# Substitutions in a minibinder against GrdX

The target is the GrdX protein from Fretibacterium.

Target sequence: MKNNTVLVSNNEELCQRVREGRFVKGSSLDVLLSVRNSVHLGSHLLTHPLCGNLRPYQQPFRSVLIREFPGELVDLDSLSMIENAVAVYKSCEGRLLFPEDLETHRRADYAFIDGELMRESLERYGLLSASAVLVPAPLHSLSKGGDSQ

Starting binder sequence: MSDAVREFLRLARESVRNPEERERTLDRMEDLVERYYEETGGRDVERLVQLYKAYAVMSIFEFDPDIPEEDAESLFEHAAELFGVDDEEALRR

This is the structural model for those sequences.
Amino acid sequence: MKNNTVLVSNNEELCQRVREGRFVKGSSLDVLLSVRNSVHLGSHLLTHPLCGNLRPYQQPFRSVLIREFPGELVDLDSLSMIENAVAVYKSCEGRLLFPEDLETHRRADYAFIDGELMRESLERYGLLSASAVLVPAPLHSLSKGGDSQ
Amino acid sequence: MSDAVREFLRLARESVRNPEERERTLDRMEDLVERYYEETGGRDVERLVQLYKAYAVMSIFEFDPDIPEEDAESLFEHAAELFGVDDEEALRR
């Protein structure tokens, strides 16, 4: 299947559950820098890189959909948007949340939320398989807790 | 309807009606969502997802300066729909 649409994200579980996930280890800024590199190689942004529009220091995950066009001209609209997003995140660099620094249950909650925020875009651009469970709801968020271990 | 949702929608309506205070009301909506997470300890993540989605809708004001005022009303209605139409009507009064 030739599908040039890719999810770029530091949400590892989300990347594993979509058709084309590219995992970036690190902060949300690391994701945006990776997306910027792709835009310079001809990729187009399919979602706004500040999608969800959450303050950089309030969510550890950032997910961006791109369409890759190897060898094509740089898309100036994509370049403008990604440079702005990088500037926003660099202004907060000392306050960024890193997924590996969060408690496990807190990280799982934010991973689930990130997946649910991306669901509509993933469906629109064909990365969501039929009936896909993106990131499962964490067990402690369900009314039935205490059965782990 | 929870107190968090009622307060969120009050702030969202004020954000539409009072552009001069919009940055402040958006900040308060974001703070409310984080406070809801802290108060529930993540045990009501479906409501939290609703709140984050509603905030994402309202926050478009900050990054799309070309949105017309009539579209501001539509953003509020969309955000409110995530919680239920009848509650939106009650809050409007």

All structures were computed, as was every verdict on whether a change strengthened, weakened or preserved binding; nothing was measured.

## 1. V49Y

The V49Y mutant's predicted engagement with the target faded sharply. Val49, on the binder's third helix, had packed against the target's Phe112, Ile113 and Glu116. With tyrosine, the complex could not be modelled reliably, perhaps because a long aromatic side chain overfilled a space suited to compact valine.

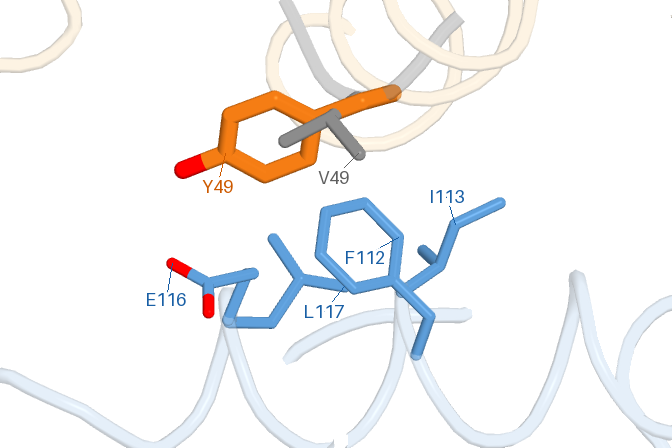
V49Y is shown by target Phe112, Ile113, Glu116 and Leu117, with the old side chain gray, the new one orange and target residues blue. In every panel, a dashed line is a polar contact in that particular model; the description keeps to bonds found in a majority of the models.

## 2. E34H

Carrying E34H, the binder was predicted to bind much like the best design so far. On the second helix, Glu34 had rested against target Gln58 and hydrogen-bonded to target Tyr110. Histidine kept only the Gln58 contact, suggesting that neither the negative charge nor the Tyr110 bond was essential. Glu34 stayed.

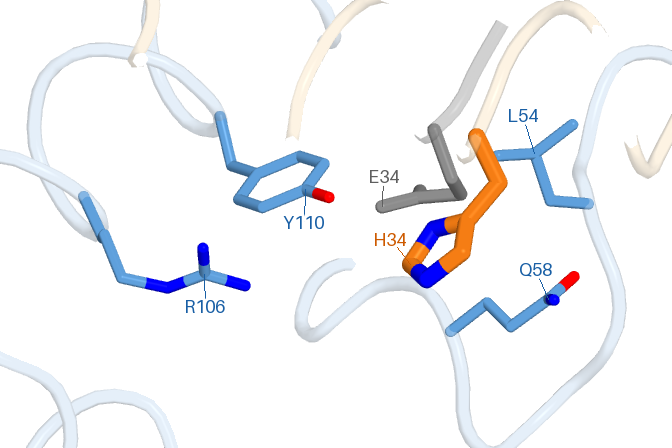
E34H is shown with target Leu54, Gln58, Arg106 and Tyr110.

## 3. E30N

With E30N, the expected result was a loss of binding. Glu30, on the second helix, had touched the target's Arg55 and Gln58, forming a salt bridge with the arginine and a hydrogen bond to its backbone. The shorter, neutral asparagine reached only Gln58, to which it hydrogen-bonded.

Elsewhere, binder Glu23 picked up a salt bridge to Arg55, while binder Val45 and Tyr52 gained contacts with target Asp109 and Gln58, respectively. Since the charge pairing found a replacement, the backbone bond may have been the more important loss.

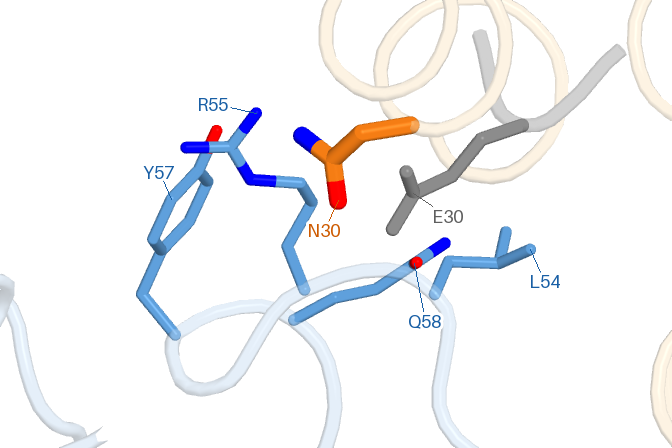
E30N is shown with target Leu54, Arg55, Tyr57 and Gln58.

## 4. Y37N

The Y37N mutant's computed binding fell far below that of the best design so far. Tyr37, on the second helix, had lain against the target's Arg106 and Asp109 and hydrogen-bonded to the latter. The mutant gave no trustworthy binding arrangement. Asparagine can also form hydrogen bonds, but it probably lacked the reach and broad packing surface of tyrosine.

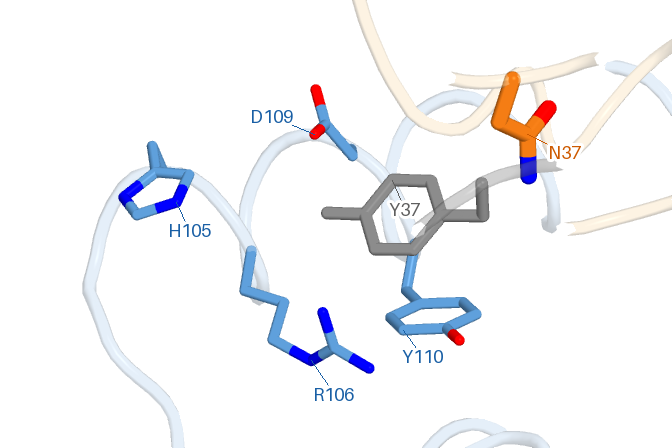
Y37N is laid onto the earlier design's pose, beside target His105, Arg106, Asp109 and Tyr110.

## 5. G42R/R43P

The pair G42R/R43P stood far behind the best design so far in predicted binding. Both positions lay in the loop between the binder's second and third helices. Gly42 had grazed target Asp109, His140 and Ser141, while Arg43 had brushed target His140, Ser141 and Ser143.

The mutant's placement was uncertain. Losing glycine and adding proline both restrict a backbone, so the loop may have been distorted, though neither substitution could be blamed alone.

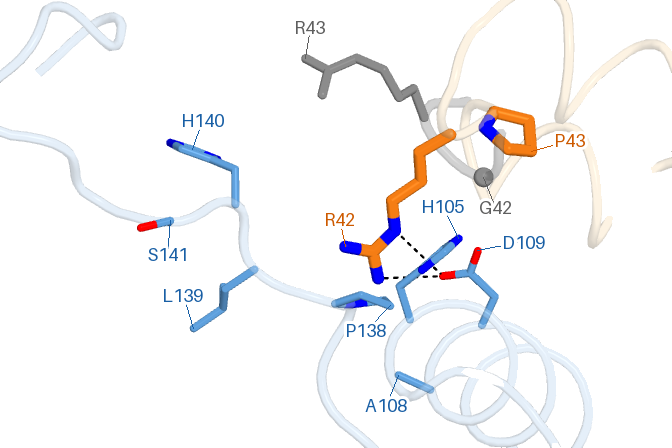
G42R/R43P is shown with target residues including Asp109, His140 and Ser141.

## 6. Y52P/F63V

The Y52P/F63V mutant's modelled engagement with the target weakened greatly. On the third helix, Tyr52 had packed against the target's Leu54, Tyr110 and Ile113, and Phe63 against its Leu50. No dependable complex emerged. Proline tends to break helices, and both substitutions removed large rings from nonpolar contacts, so either could have contributed.

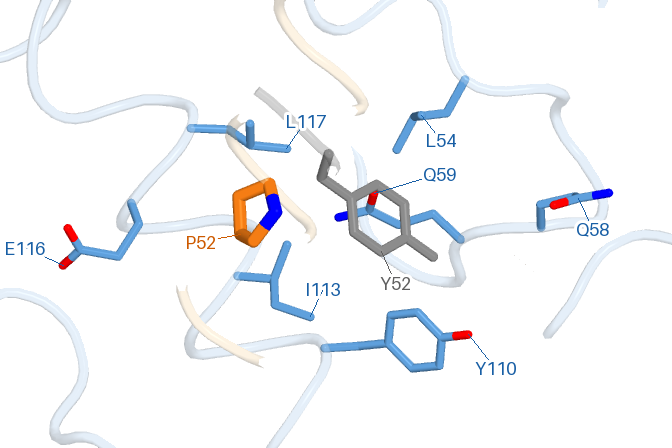
Y52P is laid onto the earlier design's pose, beside target residues including Leu54, Tyr110 and Ile113.

## 7. G41A/G42K

Carrying G41A/G42K, the binder was expected to bind worse than the best design so far. In the loop, Gly41 had skimmed target His140, and alanine skimmed target Ser141 instead. Lys42 kept none of Gly42's light contacts in any consistent way. Such small changes hardly explained the decline; the loop may have needed glycine's flexibility at one or both positions.

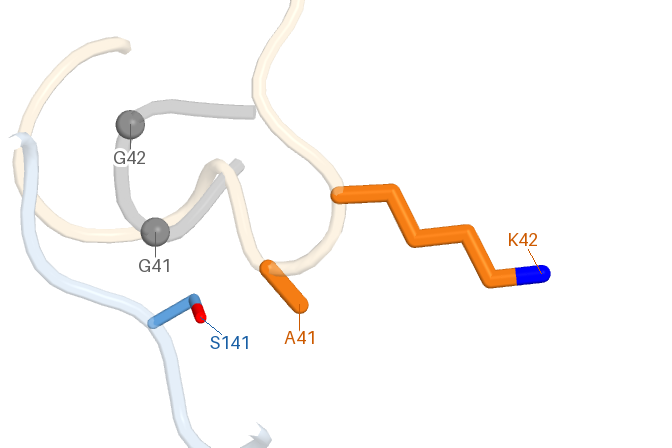
G41A/G42K is shown near target Ser141, with the old binder laid onto the new pose.

## 8. G42Y

Were the binder to take on G42Y, the predicted result would be a large loss of binding. Where glycine had only grazed the target, tyrosine packed against its Asp109 and His140, and the residue's backbone hydrogen-bonded to His140. The added contacts thus gave no account of the outcome. Glycine can adopt backbone angles that strain other residues, and the loop may have relied on that freedom.

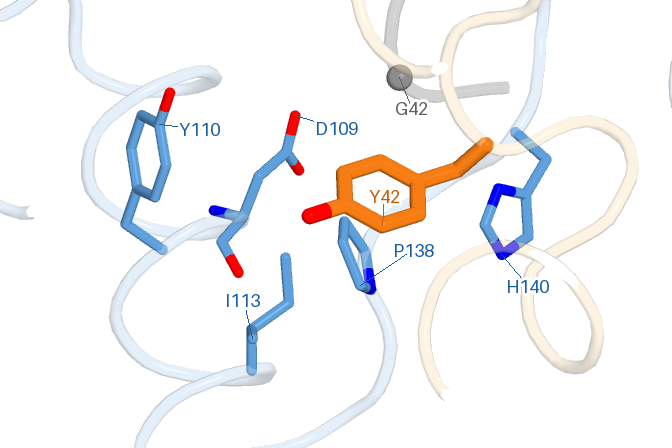
G42Y is shown with target Asp109, Tyr110, Ile113, Pro138 and His140.

## 9. R43I

The R43I mutant's predicted binding trailed the best design so far by a wide margin. Arg43 had made only glancing contact with target His140, Ser141 and Ser143, yet with isoleucine the binder could not be placed convincingly. Those contacts did not explain so large an effect. A stiff, nonpolar residue may have suited this loop less well than a flexible, charged one.

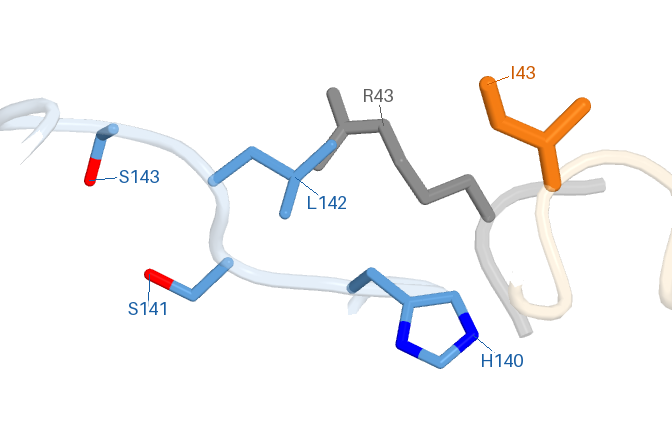
R43I is shown with target His140, Ser141, Leu142 and Ser143.

## 10. G42Q/F63L

For G42Q/F63L, computed binding ranked far below the best design so far. Glutamine replaced the loop glycine near target Asp109, His140 and Ser141, and leucine replaced the ring that had met target Leu50. The modelled complex was unreliable. Given the result with G42Y, losing Gly42 was a plausible cause, but the effect of F63L could not be separated.

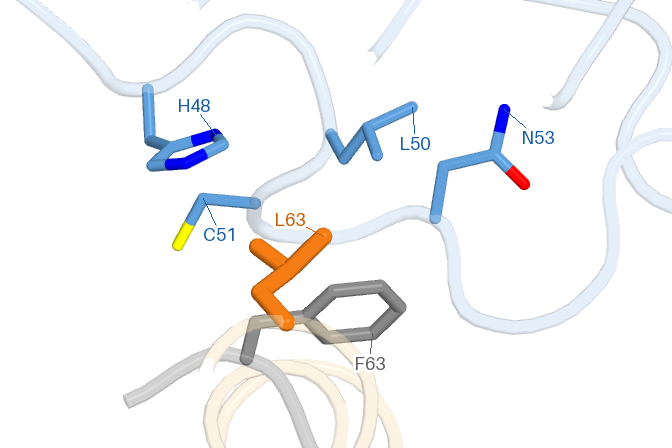
F63L is shown with target His48, Leu50, Cys51 and Asn53.

## 11. D3R/V45M

The D3R/V45M mutant's predicted engagement with the target intensified. Position 3, on the first helix, had no lasting target contact as either aspartate or arginine. On the third helix, Val45 had packed against target Phe112, Ile113 and Ser141; methionine kept the first two and exchanged Ser141 for Asp109.

Methionine's longer, flexible side chain may have fitted the target helix more closely, although an indirect effect of Arg3's charge could not be excluded. Both substitutions were carried forward.

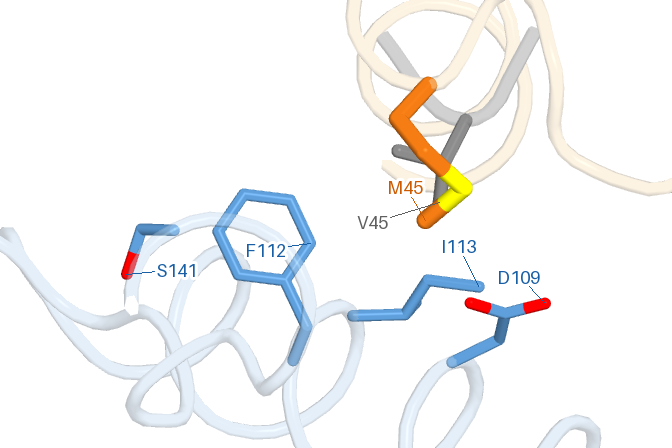
V45M is shown with target Asp109, Phe112, Ile113 and Ser141.

## 12. L48A

Carrying L48A, the binder was predicted to bind about as well as the best design so far. Leu48, on the third helix, had leaned on target Ile113. Alanine lost that contact, and the binder shifted on the target. Neighbouring binder residues had also covered Ile113, which perhaps made this contact dispensable. Leu48 was retained.

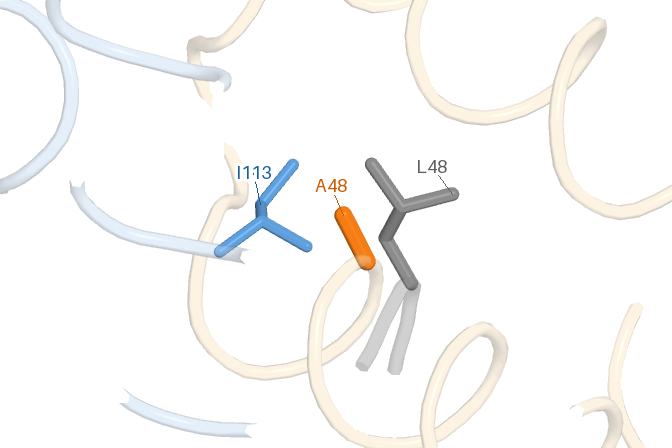
L48A is shown with target Ile113.

## 13. Y52D

With Y52D, the modelled result was a steep loss of binding. In the best design so far, Tyr52 packed against target Ile113. Aspartate touched both Ile113 and target Leu117, but put a negative charge against their hydrocarbon side chains. Stripping water from a carboxylate without offering it a polar partner is costly, which probably contributed, along with the loss of the ring.

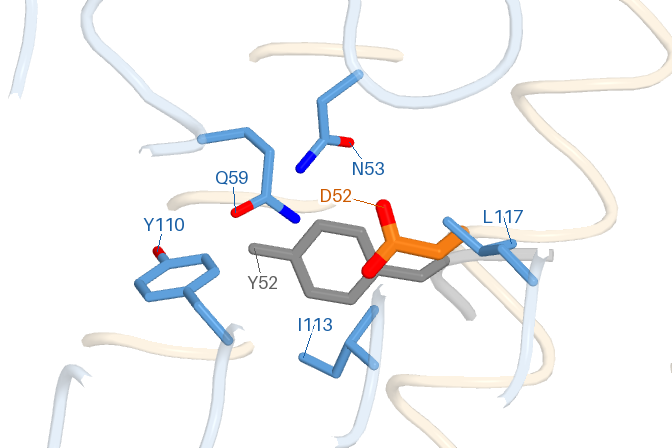
Y52D is shown with target residues including Tyr110, Ile113 and Leu117.

## 14. Y52F

The Y52F mutant's predicted binding surpassed that of the best design so far. Whereas tyrosine had packed against target Ile113, phenylalanine also reached the target's Leu54, Tyr110 and Leu117. Binder Met45 gained a contact with target Ser141 as well.

Removing only the hydroxyl seemingly let the ring settle into this largely nonpolar patch. Together with Y52D, the result suggested a site that preferred bulk without polarity. Y52F was carried forward.

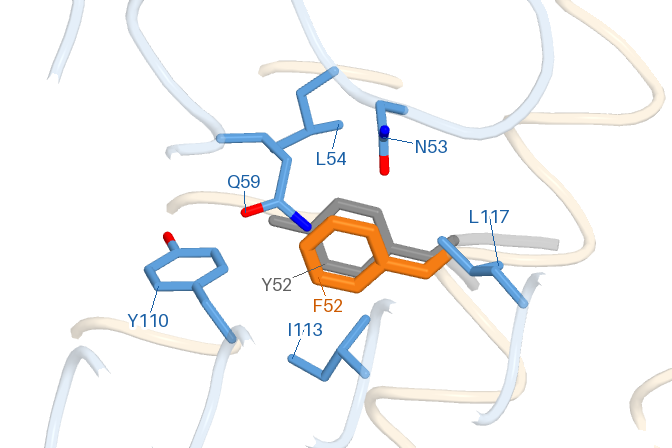
Y52F is shown with target residues including Leu54, Tyr110, Ile113 and Leu117.

## 15. E30S/F63L

The pair E30S/F63L came out ahead of the best design so far in computed binding. Serine gave up Glu30's salt bridge to target Arg55 and its packing against target Leu54 and Arg55. Unlike asparagine earlier, it preserved the hydrogen bond to the Arg55 backbone, and it added one to target Gln58. Leu63 met the same target residues that Phe63 had in this design: His48, Leu50 and Cys51.

Binder Asp31 also gained a hydrogen bond to Gln58, and binder Tyr55 a contact with target Asn53. Smaller side chains may have let the binder sit closer to this target loop, though the gain could not be assigned to either one. Both were carried forward.

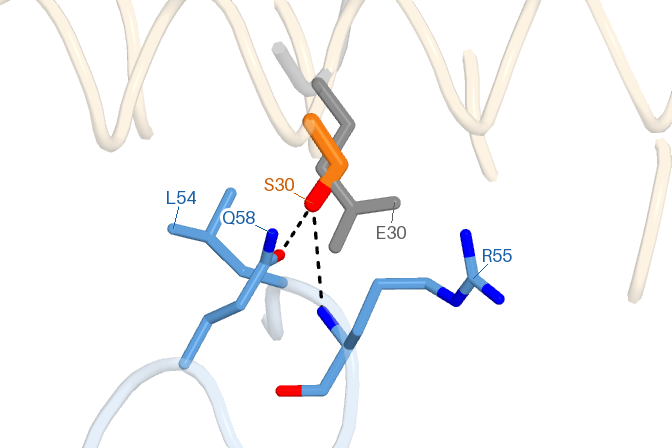
E30S is shown with target Leu54, Arg55 and Gln58.

## 16. S30A/G42R

The S30A/G42R mutant's expected engagement with the target dropped steeply. Alanine removed the hydroxyl suited to Ser30's hydrogen bonds with target Gln58 and the Arg55 backbone. Arginine replaced Gly42, which had brushed target Asp109 and His140. No credible bound arrangement was found. Because every mutant lacking Gly42 had fared poorly, this one said little about Ser30 itself.

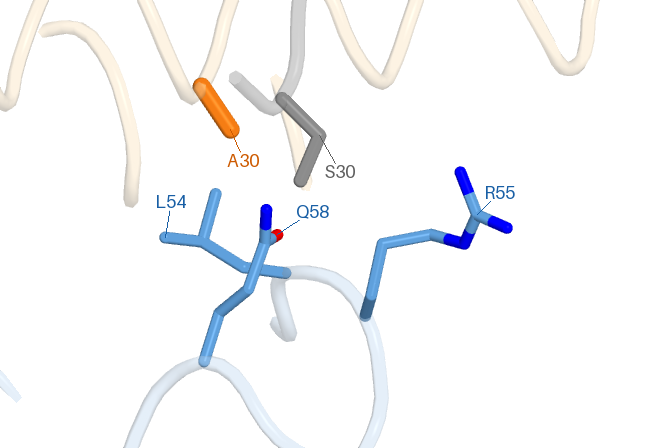
S30A is laid onto the earlier design's pose, beside target Leu54, Arg55 and Gln58.

## 17. L32V/S59Q

Carrying L32V/S59Q, the binder was predicted to bind like the best design so far. Position 32, on the second helix, made no persistent target contact before or after. On the third helix, Ser59 had made none either, but the longer glutamine hydrogen-bonded to the backbone of target Leu50 and Gly52.

Meanwhile, binder Ser30 traded its bond to the Arg55 backbone for packing against target Leu54, and binder Ala56 lost contact with target Gly52. The gains and losses may have cancelled, and neither substitution was kept.

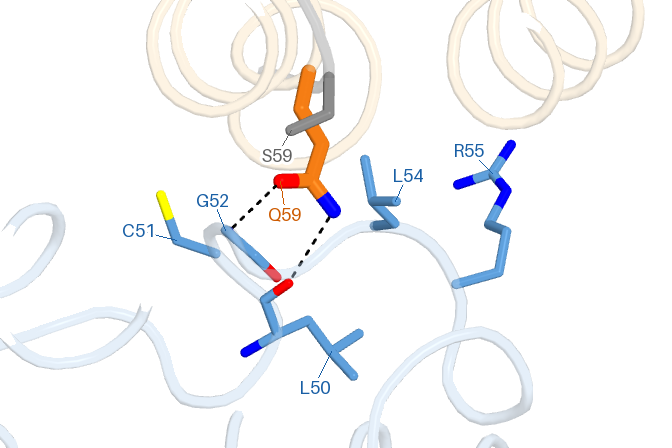
S59Q is shown with target Leu50, Cys51, Gly52, Leu54 and Arg55.

## What the target wants from a binder

The best design overall carried D3R/E30S/V45M/Y52F/F63L. It was predicted to bind far better than the starting design, with a confidently modelled interface.

Final binder sequence: MSRAVREFLRLARESVRNPEERERTLDRMSDLVERYYEETGGRDMERLVQLFKAYAVMSIFELDPDIPEEDAESLFEHAAELFGVDDEEALRR

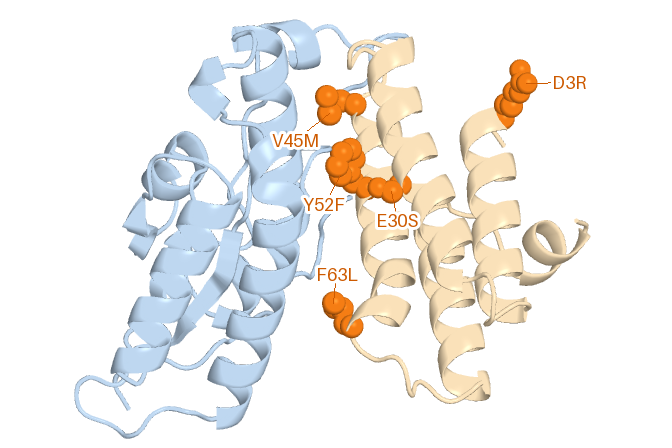
The whole final complex is shown with the target pale blue, the binder pale orange and the side chains that differ from the start as orange spheres.

Against the target's Phe112, Ile113 and Leu117, the predictions favored well-fitted nonpolar side chains on the binder's third helix: compact valine at 49, phenylalanine at 52 and probably methionine at 45. Leu48 appeared less important. Binder Tyr37 seemed to need its length and ring to pack against target Asp109 and Tyr110 while hydrogen-bonding to the aspartate.

Along the target's loop, the predictions favored a small hydrogen-bonding serine at binder position 30, facing Arg55 and Gln58, together with nonpolar leucine at 63, facing His48, Leu50 and Cys51. Binder Asp27 supplied a salt bridge to Arg55, and Asp31 and Glu34 hydrogen-bonded to Gln58, although position 34 had tolerated histidine.

The predictions argued against a bulky ring at binder position 49, an acidic residue at 52, and asparagine at 30 or 37. They also favored leaving the loop from Gly41 to Arg43 intact: it scarcely touched the target, yet every mutant that altered it was predicted to bind worse, even when it gained contacts.